The surface this binder covered lay on a helix-turn-helix transcriptional regulator from Sutterella. It ran from a helical face, where hydrophobic side chains sat among charged and polar ones, across neighbouring strands to a loop. The binder was a 71-residue minibinder that met this surface mainly with its own strands, with a helix and loops alongside.

Target sequence: MPKLQSSYSCALLLAMDLLGGKWKLRILWHILEGATRFSSLRRAMPDISEKMLATQLNHLEADGILSRTIVSAKPLHIEYALAPDQQELCRALADLCEFSKNYAAKNNIALFGGTCCPHETPSGKLRSGASDQE

Starting binder: SSFRRVTLYVLDDNRLLVEFENEDGESHFGRFDIEGDTIYVKVDDEDEKRAVEKVIKKYFPDVKIIFEPAQ

Computed backbone of the complex, before any changes:
């Protein structure tokens, strides 16, 4: 990796290479909500296998979307966070979530289990970005 | 032989996942157990043993590594 091209005819083609697939947007959203460890992500996404989650995290890190930090070596504690230069992605994800909620309402698509999109946001939660730096 | 990238993932306090990426970009995975200050590694391949030792010692220079026969 990387598998990104040196040029794209459309910015959305780049977005598809960076964020496309079944898992990446869900992983990013859970990280922004505070699931910063491998085990926490597995619990938030019980349908993903350990191998698939590892592969997706590796791709996101290799593409510069996530950063990986060794918080301590004993006990071993590794955390994932949105890379420092990718903070605007938080707003883009929130906008995509809002678009999806509006689409679902118009088309009678039920949305339940609000782990992907906050149904009700505490004051400042989305504006303040991710939760604790842990 | 050599791997393009070896990545360590912590599954929980007692389990690790190690990803071995070859030069073609294909990956395979090993799971290892941690008990106290000792990591138990079940691989038989000598190149994998060498790669695992390097990546584990990079993150855990004081850990004891015990290689066990693969089942």
């Amino acid at each position: 990796m990387p598998k990104l091209q040196s040029s794209y005819s459309c910015a959305l083609l780049l977005a598809m290479d960076l964020l496309g697939g079944k898992w990446k947007l869900r992983i990013l959203w859970h990280i922004l909500e505070g699931a910063t460890r491998f085990s926490s992500l597995r619990r938030a996404m019980p349908d993903i296998s350990e191998k698939m989650l590892a592969t997706q995290l590796n791709h996101l890190e290799a593409d510069g979307i996530l950063s990986r930090t060794i918080v301590s070596a004993k006990p071993l504690h590794i955390e994932y966070a949105l890379a420092p230069d990718q903070q605007e992605l938080c707003r883009a994800l929130a906008d995509l979530c809002e678009f999806s909620k509006n689409y679902a309402a118009k088309n009678n698509i039920a949305l339940f289990g609000g782990t992907c999109c906050p149904h009700e946001t505490p004051s400042g939660k989305l504006r303040s970005g991710a939760s604790d730096q842990e | 032989s050599s791997f393009r990238r070896v990545t360590l993932y912590v599954l929980d306090d007692n389990r690790l996942l190690v990803e071995f990426e070859n030069e073609d970009g294909e990956s395979h995975f090993g799971r290892f157990d941690i008990e106290g200050d000792t990591i138990y590694v079940k691989v038989d391949d000598e190149d994998e043993k060498r790669a695992v030792e390097k990546v584990i010692k990079k993150y855990f220079p004081d850990v004891k590594i015990i290689f066990e026969p693969a089942q």

Every structure and outcome here came from computation, and no binding was measured. A script chose the swaps, and each variant was built on and compared with the working design, the best one up to that point.

The first variant had tryptophan in place of Arg5 and glutamate in place of Leu17, and it underperformed in silico. The binder's Arg5 had hydrogen-bonded to the target's Asn58, while its Leu17 only grazed the target's Glu50 and Ala54. No reliable pose emerged, though a new negative charge near Glu50 may have been unwelcome.

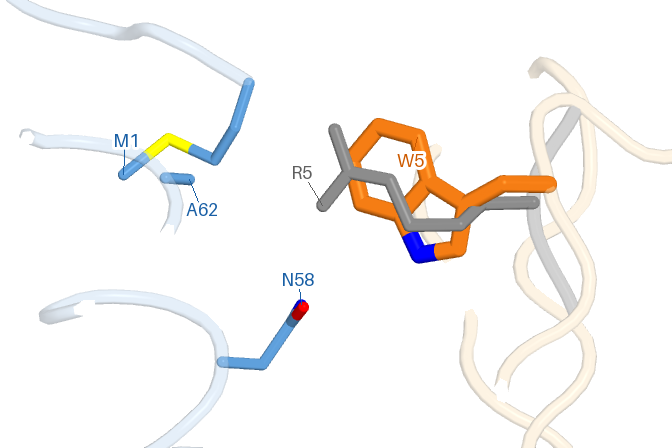
Tryptophan in place of Arg5, laid onto the earlier pose near the target's Asn58 and Ala62, with the old side chain gray, the new one orange and target residues blue. Here and below, any dashes link polar atoms that lie close in one sampled model; the discussion ignores those that don't recur across predictions.

With glutamate in place of both Arg5 and Asp37, the binder underperformed in silico. The first swap reversed the charge beside the target's Asn58, and the second lengthened a loop residue that had formed a salt bridge with the target's Lys74. The complex could not be modelled confidently, so the fate of those contacts was unknown.

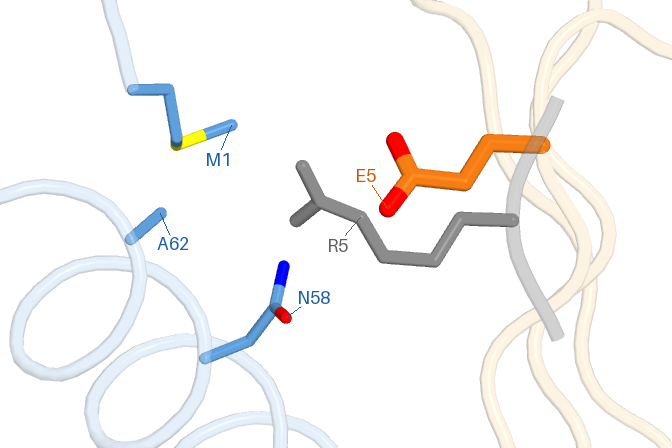
Glutamate in place of Arg5, near the target's Asn58 and Ala62.

Histidine in place of Arg5, with methionine in place of Leu11, underperformed in silico too, again without a dependable pose. Histidine has less reach than arginine, and methionine is floppier than the first-strand leucine that had rested against the target's Phe38 and Glu50. Either difference could have mattered.

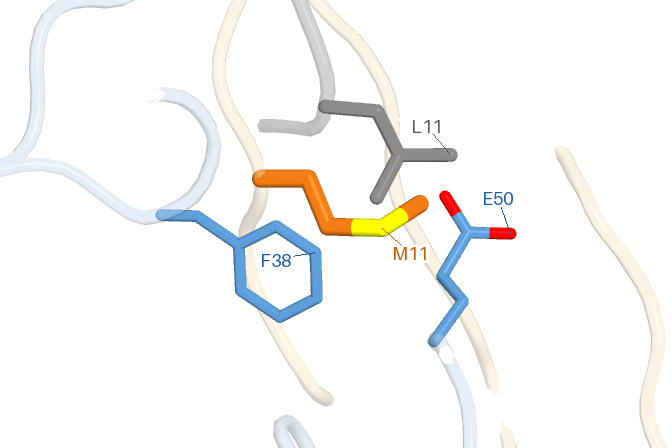
Methionine in place of Leu11, with the target's Phe38 and Glu50.

Next came leucine in place of Phe29 and isoleucine in place of Phe60, a variant that underperformed in silico. The binder's third-strand Phe29 had lain against the target's Lys51 and Ala54, and its loop residue Phe60 against the target's Ala73 and Leu76. The new pose was uncertain, but smaller side chains plausibly covered these patches less well.

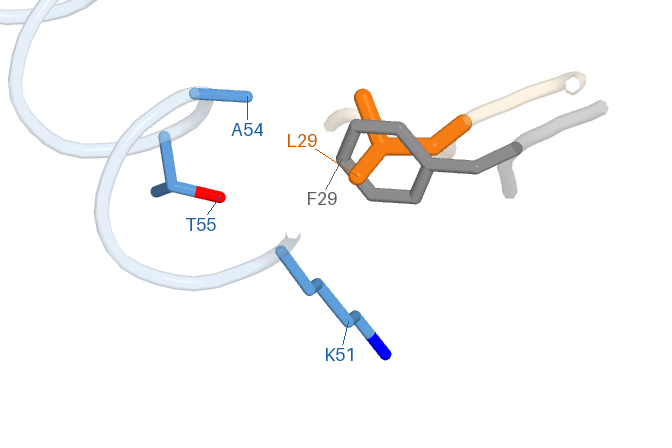
Leucine in place of Phe29, by the target's Lys51, Ala54 and Thr55.

Pairing tyrosine in place of Val10 with isoleucine in place of Phe60 gave a binder that underperformed in silico. Its first-strand Val10 had nestled against the target's Leu76 and Ile78, where a large ring might not fit. With no trustworthy pose and a second swap present, crowding remained a guess.

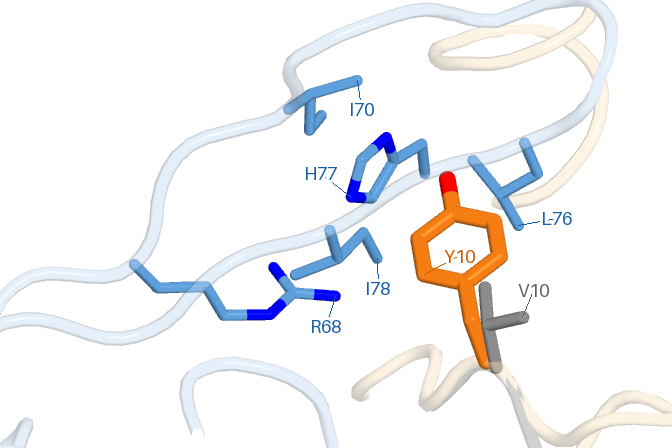
Tyrosine in place of Val10, laid onto the earlier pose near the target's Leu76 and Ile78.

A variant carrying arginine in place of Leu16 and methionine in place of Phe60 underperformed in silico and could not be placed reliably. Both original residues had met the target's Leu76, although the binder's second-strand Leu16 only brushed it. Adding a charge and removing a ring may have suited that greasy spot poorly.

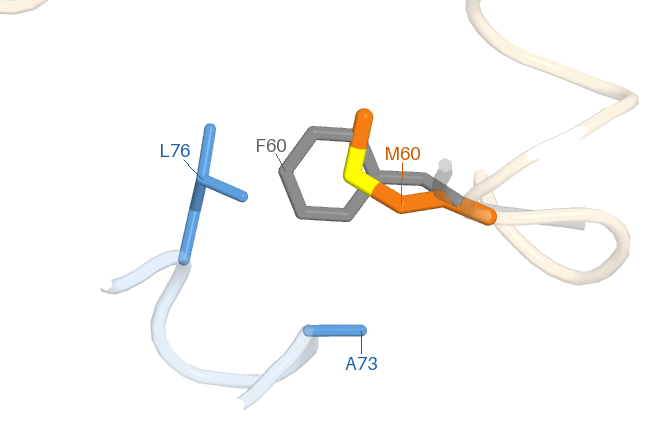
Methionine in place of Phe60, laid onto the earlier pose beside the target's Ala73 and Leu76.

Tyrosine in place of both Leu8 and Leu11 underperformed in silico. The binder's Leu8 had made a backbone hydrogen bond to the target's Arg68, and its Leu11 had leaned on the target's Phe38 and Glu50. The added bulk may have unsettled the first strand, but the pose was too uncertain to show it.

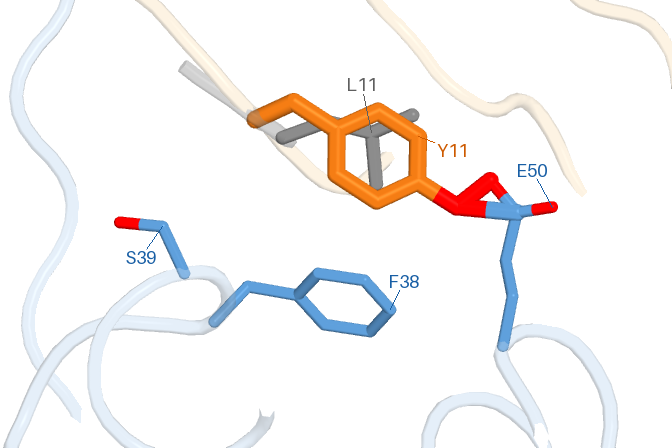
Tyrosine in place of Leu11, near the target's Phe38, Ser39 and Glu50.

The variant with phenylalanine in place of Tyr9 and proline in place of Asp13 outperformed the starting binder in silico and became the working design. On the first strand, Tyr9 had touched the target's Phe38 and Ala54 and hydrogen-bonded to the Ala54 backbone. Phenylalanine gave up that bond but extended the packing to the target's Leu57, Asn58 and Tyr80, suggesting that a ring without a hydroxyl settled better into this largely hydrophobic pocket.

Nearby, the binder's Thr7 gained a hydrogen bond to the target's Asn58 as its Arg5 lost one, its Glu19 bonded to the target's Thr55, and its Phe29 left the target's Ala54. Loop position 13 made no lasting contact before or after, but proline may have stiffened the turn, so neither swap could take sole credit.

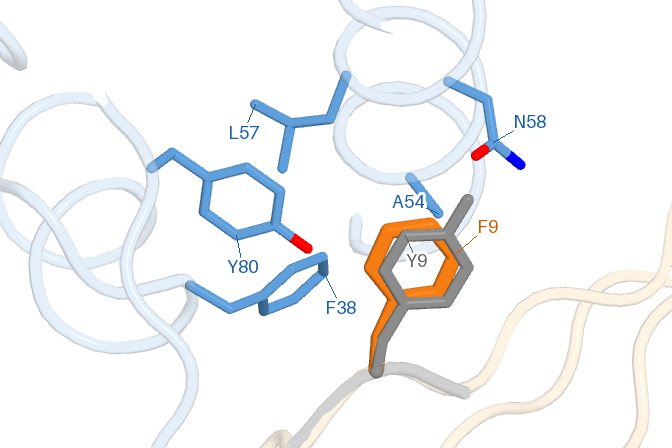
Phenylalanine in place of Tyr9, among the target's Phe38, Ala54, Leu57, Asn58 and Tyr80.

Tryptophan in place of Arg31, made alone, outperformed the working design in silico and was carried forward. The third-strand arginine had formed a salt bridge with the target's Glu50, but also sat near the like charge of the target's Lys51. Tryptophan hydrogen-bonded to Glu50 and lay against Lys51. The likely advantage was that a neutral ring with a hydrogen-bond donor could serve both neighbours without repelling either.

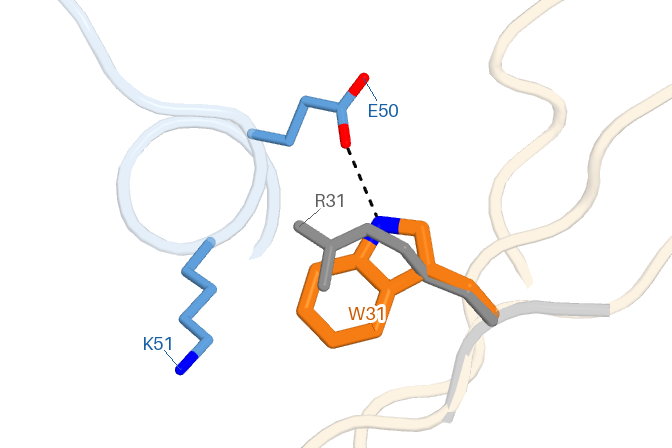
Tryptophan in place of Arg31, with the target's Glu50 and Lys51.

Another single swap, lysine in place of Leu8, underperformed in silico by a wide margin and left no convincing pose. Lysine could in principle have made the same backbone bond to the target's Arg68. The trouble more likely lay in a positive side chain near that arginine, or in losing a leucine that supported the binder's fold.

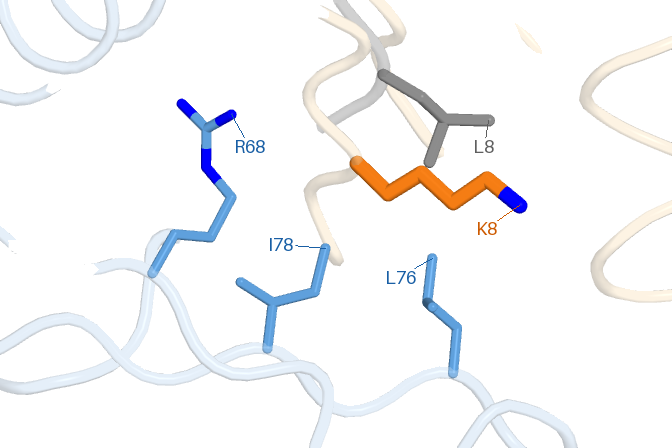
Lysine in place of Leu8, near the target's Arg68, Leu76 and Ile78.

With valine in place of Glu21 and glutamine in place of Asp37, the binder underperformed in silico. Neither original residue held a steady contact in the working design, and the replacements only skimmed the target's Asn58 and Lys74, respectively. Meanwhile Tyr59, on the binder's helix, lost its hydrogen bond to the target's Arg68 and its packing against the target's Leu76, which may have been the real cost.

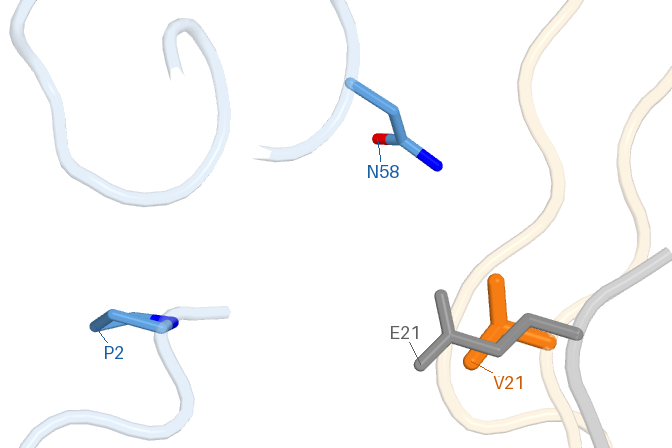
Valine in place of Glu21, near the target's Pro2 and Asn58.

Proline in place of Ser2, together with alanine in place of Val41, outperformed the working design in silico, and both swaps were kept. These binder positions, in a loop and the fourth strand, had no persistent contact with the target before or after. The contacts did not explain the gain.

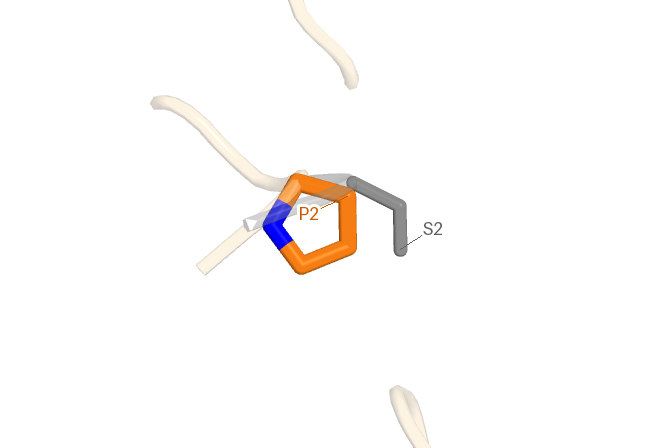
Proline in place of Ser2, with no target residue close enough to draw.

Lysine in place of Leu11 and tyrosine in place of Glu23 underperformed heavily in silico. The lysine formed a salt bridge with the target's Glu50 but abandoned the leucine's contact with the target's Phe38, while loop position 23 stayed off the interface. The binder's Arg15 lost its own bridge to Glu50, and its Tyr59 let go of the target's Arg68 and Leu76. Despite some new packing elsewhere, the variant seemed to have traded one salt bridge for another at the expense of hydrophobic contact.

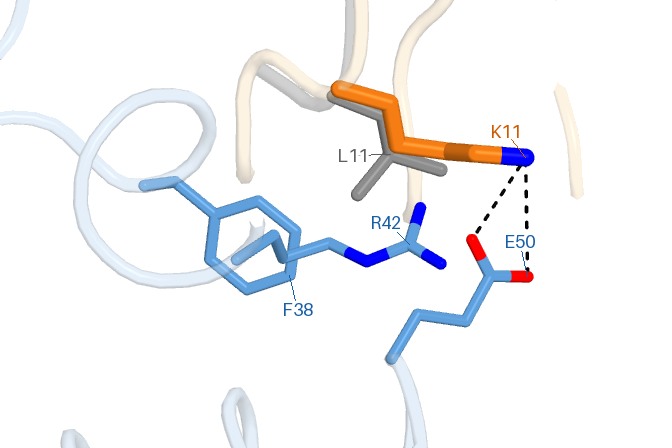
Lysine in place of Leu11, with the target's Phe38, Arg42 and Glu50.

The combination of glycine in place of Arg15 and alanine in place of Leu17 greatly underperformed in silico. Both second-strand residues had engaged the target's Glu50, the arginine through a salt bridge and the leucine through packing. No firm pose was found. Trimming them probably stripped away that support, and glycine may also have loosened the strand.

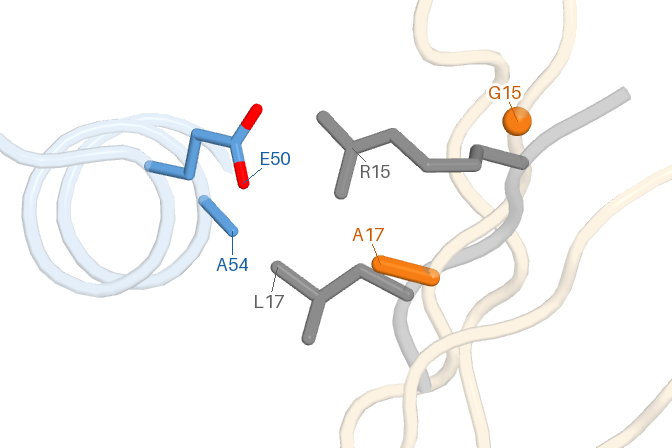
Glycine in place of Arg15 and alanine in place of Leu17, near the target's Glu50 and Ala54.

A variant with glutamate in place of Thr7 and isoleucine in place of Leu11 underperformed in silico. The glutamate gained a salt bridge with the target's Arg68, but lost threonine's hydrogen bond to the target's Asn58 and approached the like charge of the target's Glu61. Isoleucine still touched the target's Phe38. Among other shifts, the binder's Asp37 regained its salt bridge and its Tyr59 left the target's Leu76. The new charge pairs apparently did not cover the losses.

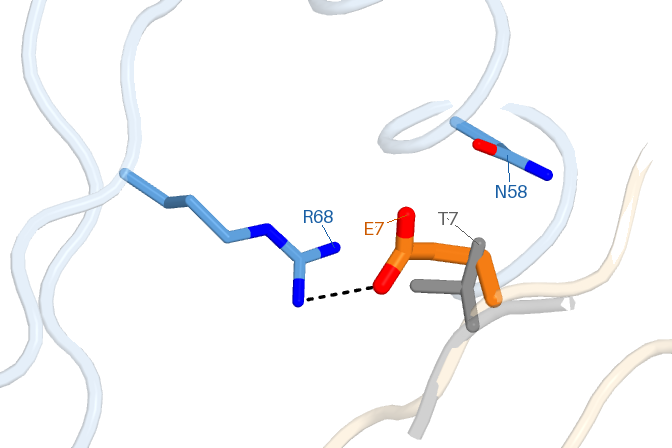
Glutamate in place of Thr7, with the target's Asn58 and Arg68.

Tyrosine in place of Leu8, this time with phenylalanine in place of Tyr59, underperformed badly in silico. The binder's Tyr8 kept the backbone bond to the target's Arg68 and added packing on the target's Leu76 and Ile78. Its Phe59 still met the target's Ile70, but lost Leu76 and, lacking a hydroxyl, the hydrogen bond to Arg68. That hydroxyl may have mattered, though the bulkier residue at position 8 could equally have displaced the ring.

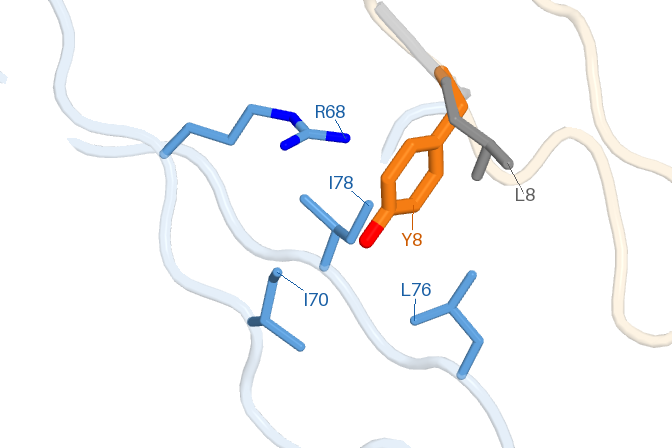
Tyrosine in place of Leu8, among the target's Arg68, Ile70, Leu76 and Ile78.

With isoleucine in place of Phe9 and glutamine in place of Phe29, the binder underperformed severely in silico and had no credible pose. Its Phe9 had filled the pocket around the target's Phe38, Ala54 and Leu57, and its Phe29 had covered the target's Lys51. Losing both rings presumably removed much of the packing on the helical face.

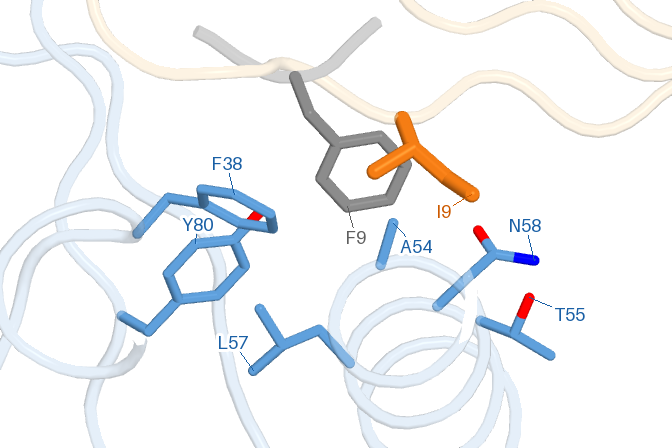
Isoleucine in place of Phe9, near the target's Phe38, Ala54, Leu57 and Tyr80.

Glutamate in place of Asp12 and serine in place of Glu19 outperformed the working design in silico, and both were retained. The binder's second-strand Glu19 had hydrogen-bonded to the target's Thr55 and Asn58, whereas serine kept only the Asn58 bond. Position 12 made no regular contact either way. The binder's Arg5 gained a salt bridge with the target's Glu61, and its Phe9 lost touch with the target's Tyr80. A smaller, neutral side chain may have freed Arg5 to reach across, though the swaps were never tested separately.

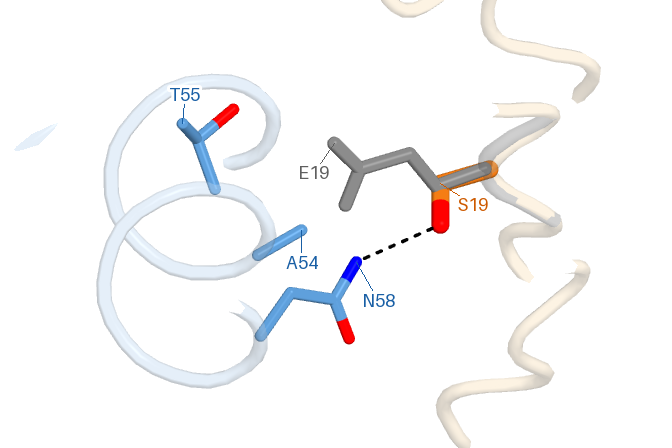
Serine in place of Glu19, with the target's Ala54, Thr55 and Asn58.

That variant was the best overall. Carrying Pro2, Phe9, Glu12, Pro13, Ser19, Trp31 and Ala41, it far outperformed the starting binder in silico, and its interface was predicted with confidence.

Final binder: SPFRRVTLFVLEPNRLLVSFENEDGESHFGWFDIEGDTIYAKVDDEDEKRAVEKVIKKYFPDVKIIFEPAQ

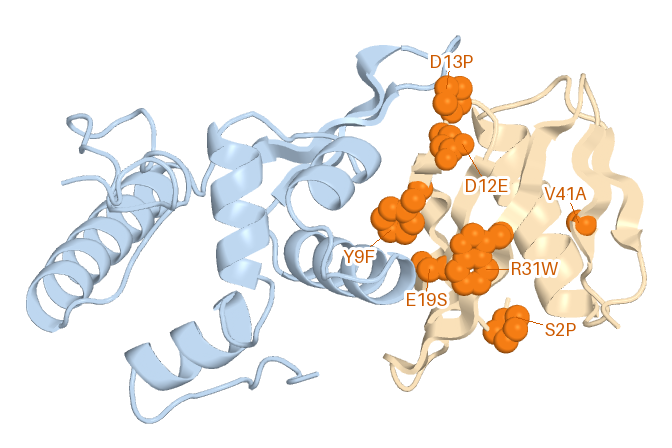
The whole final complex, with the target pale blue, the binder pale orange and side chains that differ from the start as orange spheres.

Against this target, the predictions favored a hydrophobic first strand: phenylalanine at binder position 9 for the target's Phe38, Ala54 and Leu57, valine at 10 for its Leu76, and leucine at 11 for its Phe38. Leucine at 8 held the backbone bond to the target's Arg68, and lysine there was the clearest thing to avoid.

Around the target's Glu50 and Lys51, they favored the binder's Leu17 and Phe29 for packing and, on the evidence of a single swap, tryptophan over arginine at 31. The target's Asn58 was best served by the binder's small polar Thr7 and Ser19, plus Arg5, which also reached the target's Glu61. At the other end, the binder's Tyr59 hydrogen-bonded to the target's Arg68 and covered its Ile70 and Leu76, with Phe60 adding packing and Asp62 pairing with the target's Lys74.

Most of these preferences rested on paired swaps and so were tentative. Broadly, the predictions favored keeping the phenylalanine rings and Tyr59's contacts, and avoiding salt bridges bought with lost packing or a nearby like charge.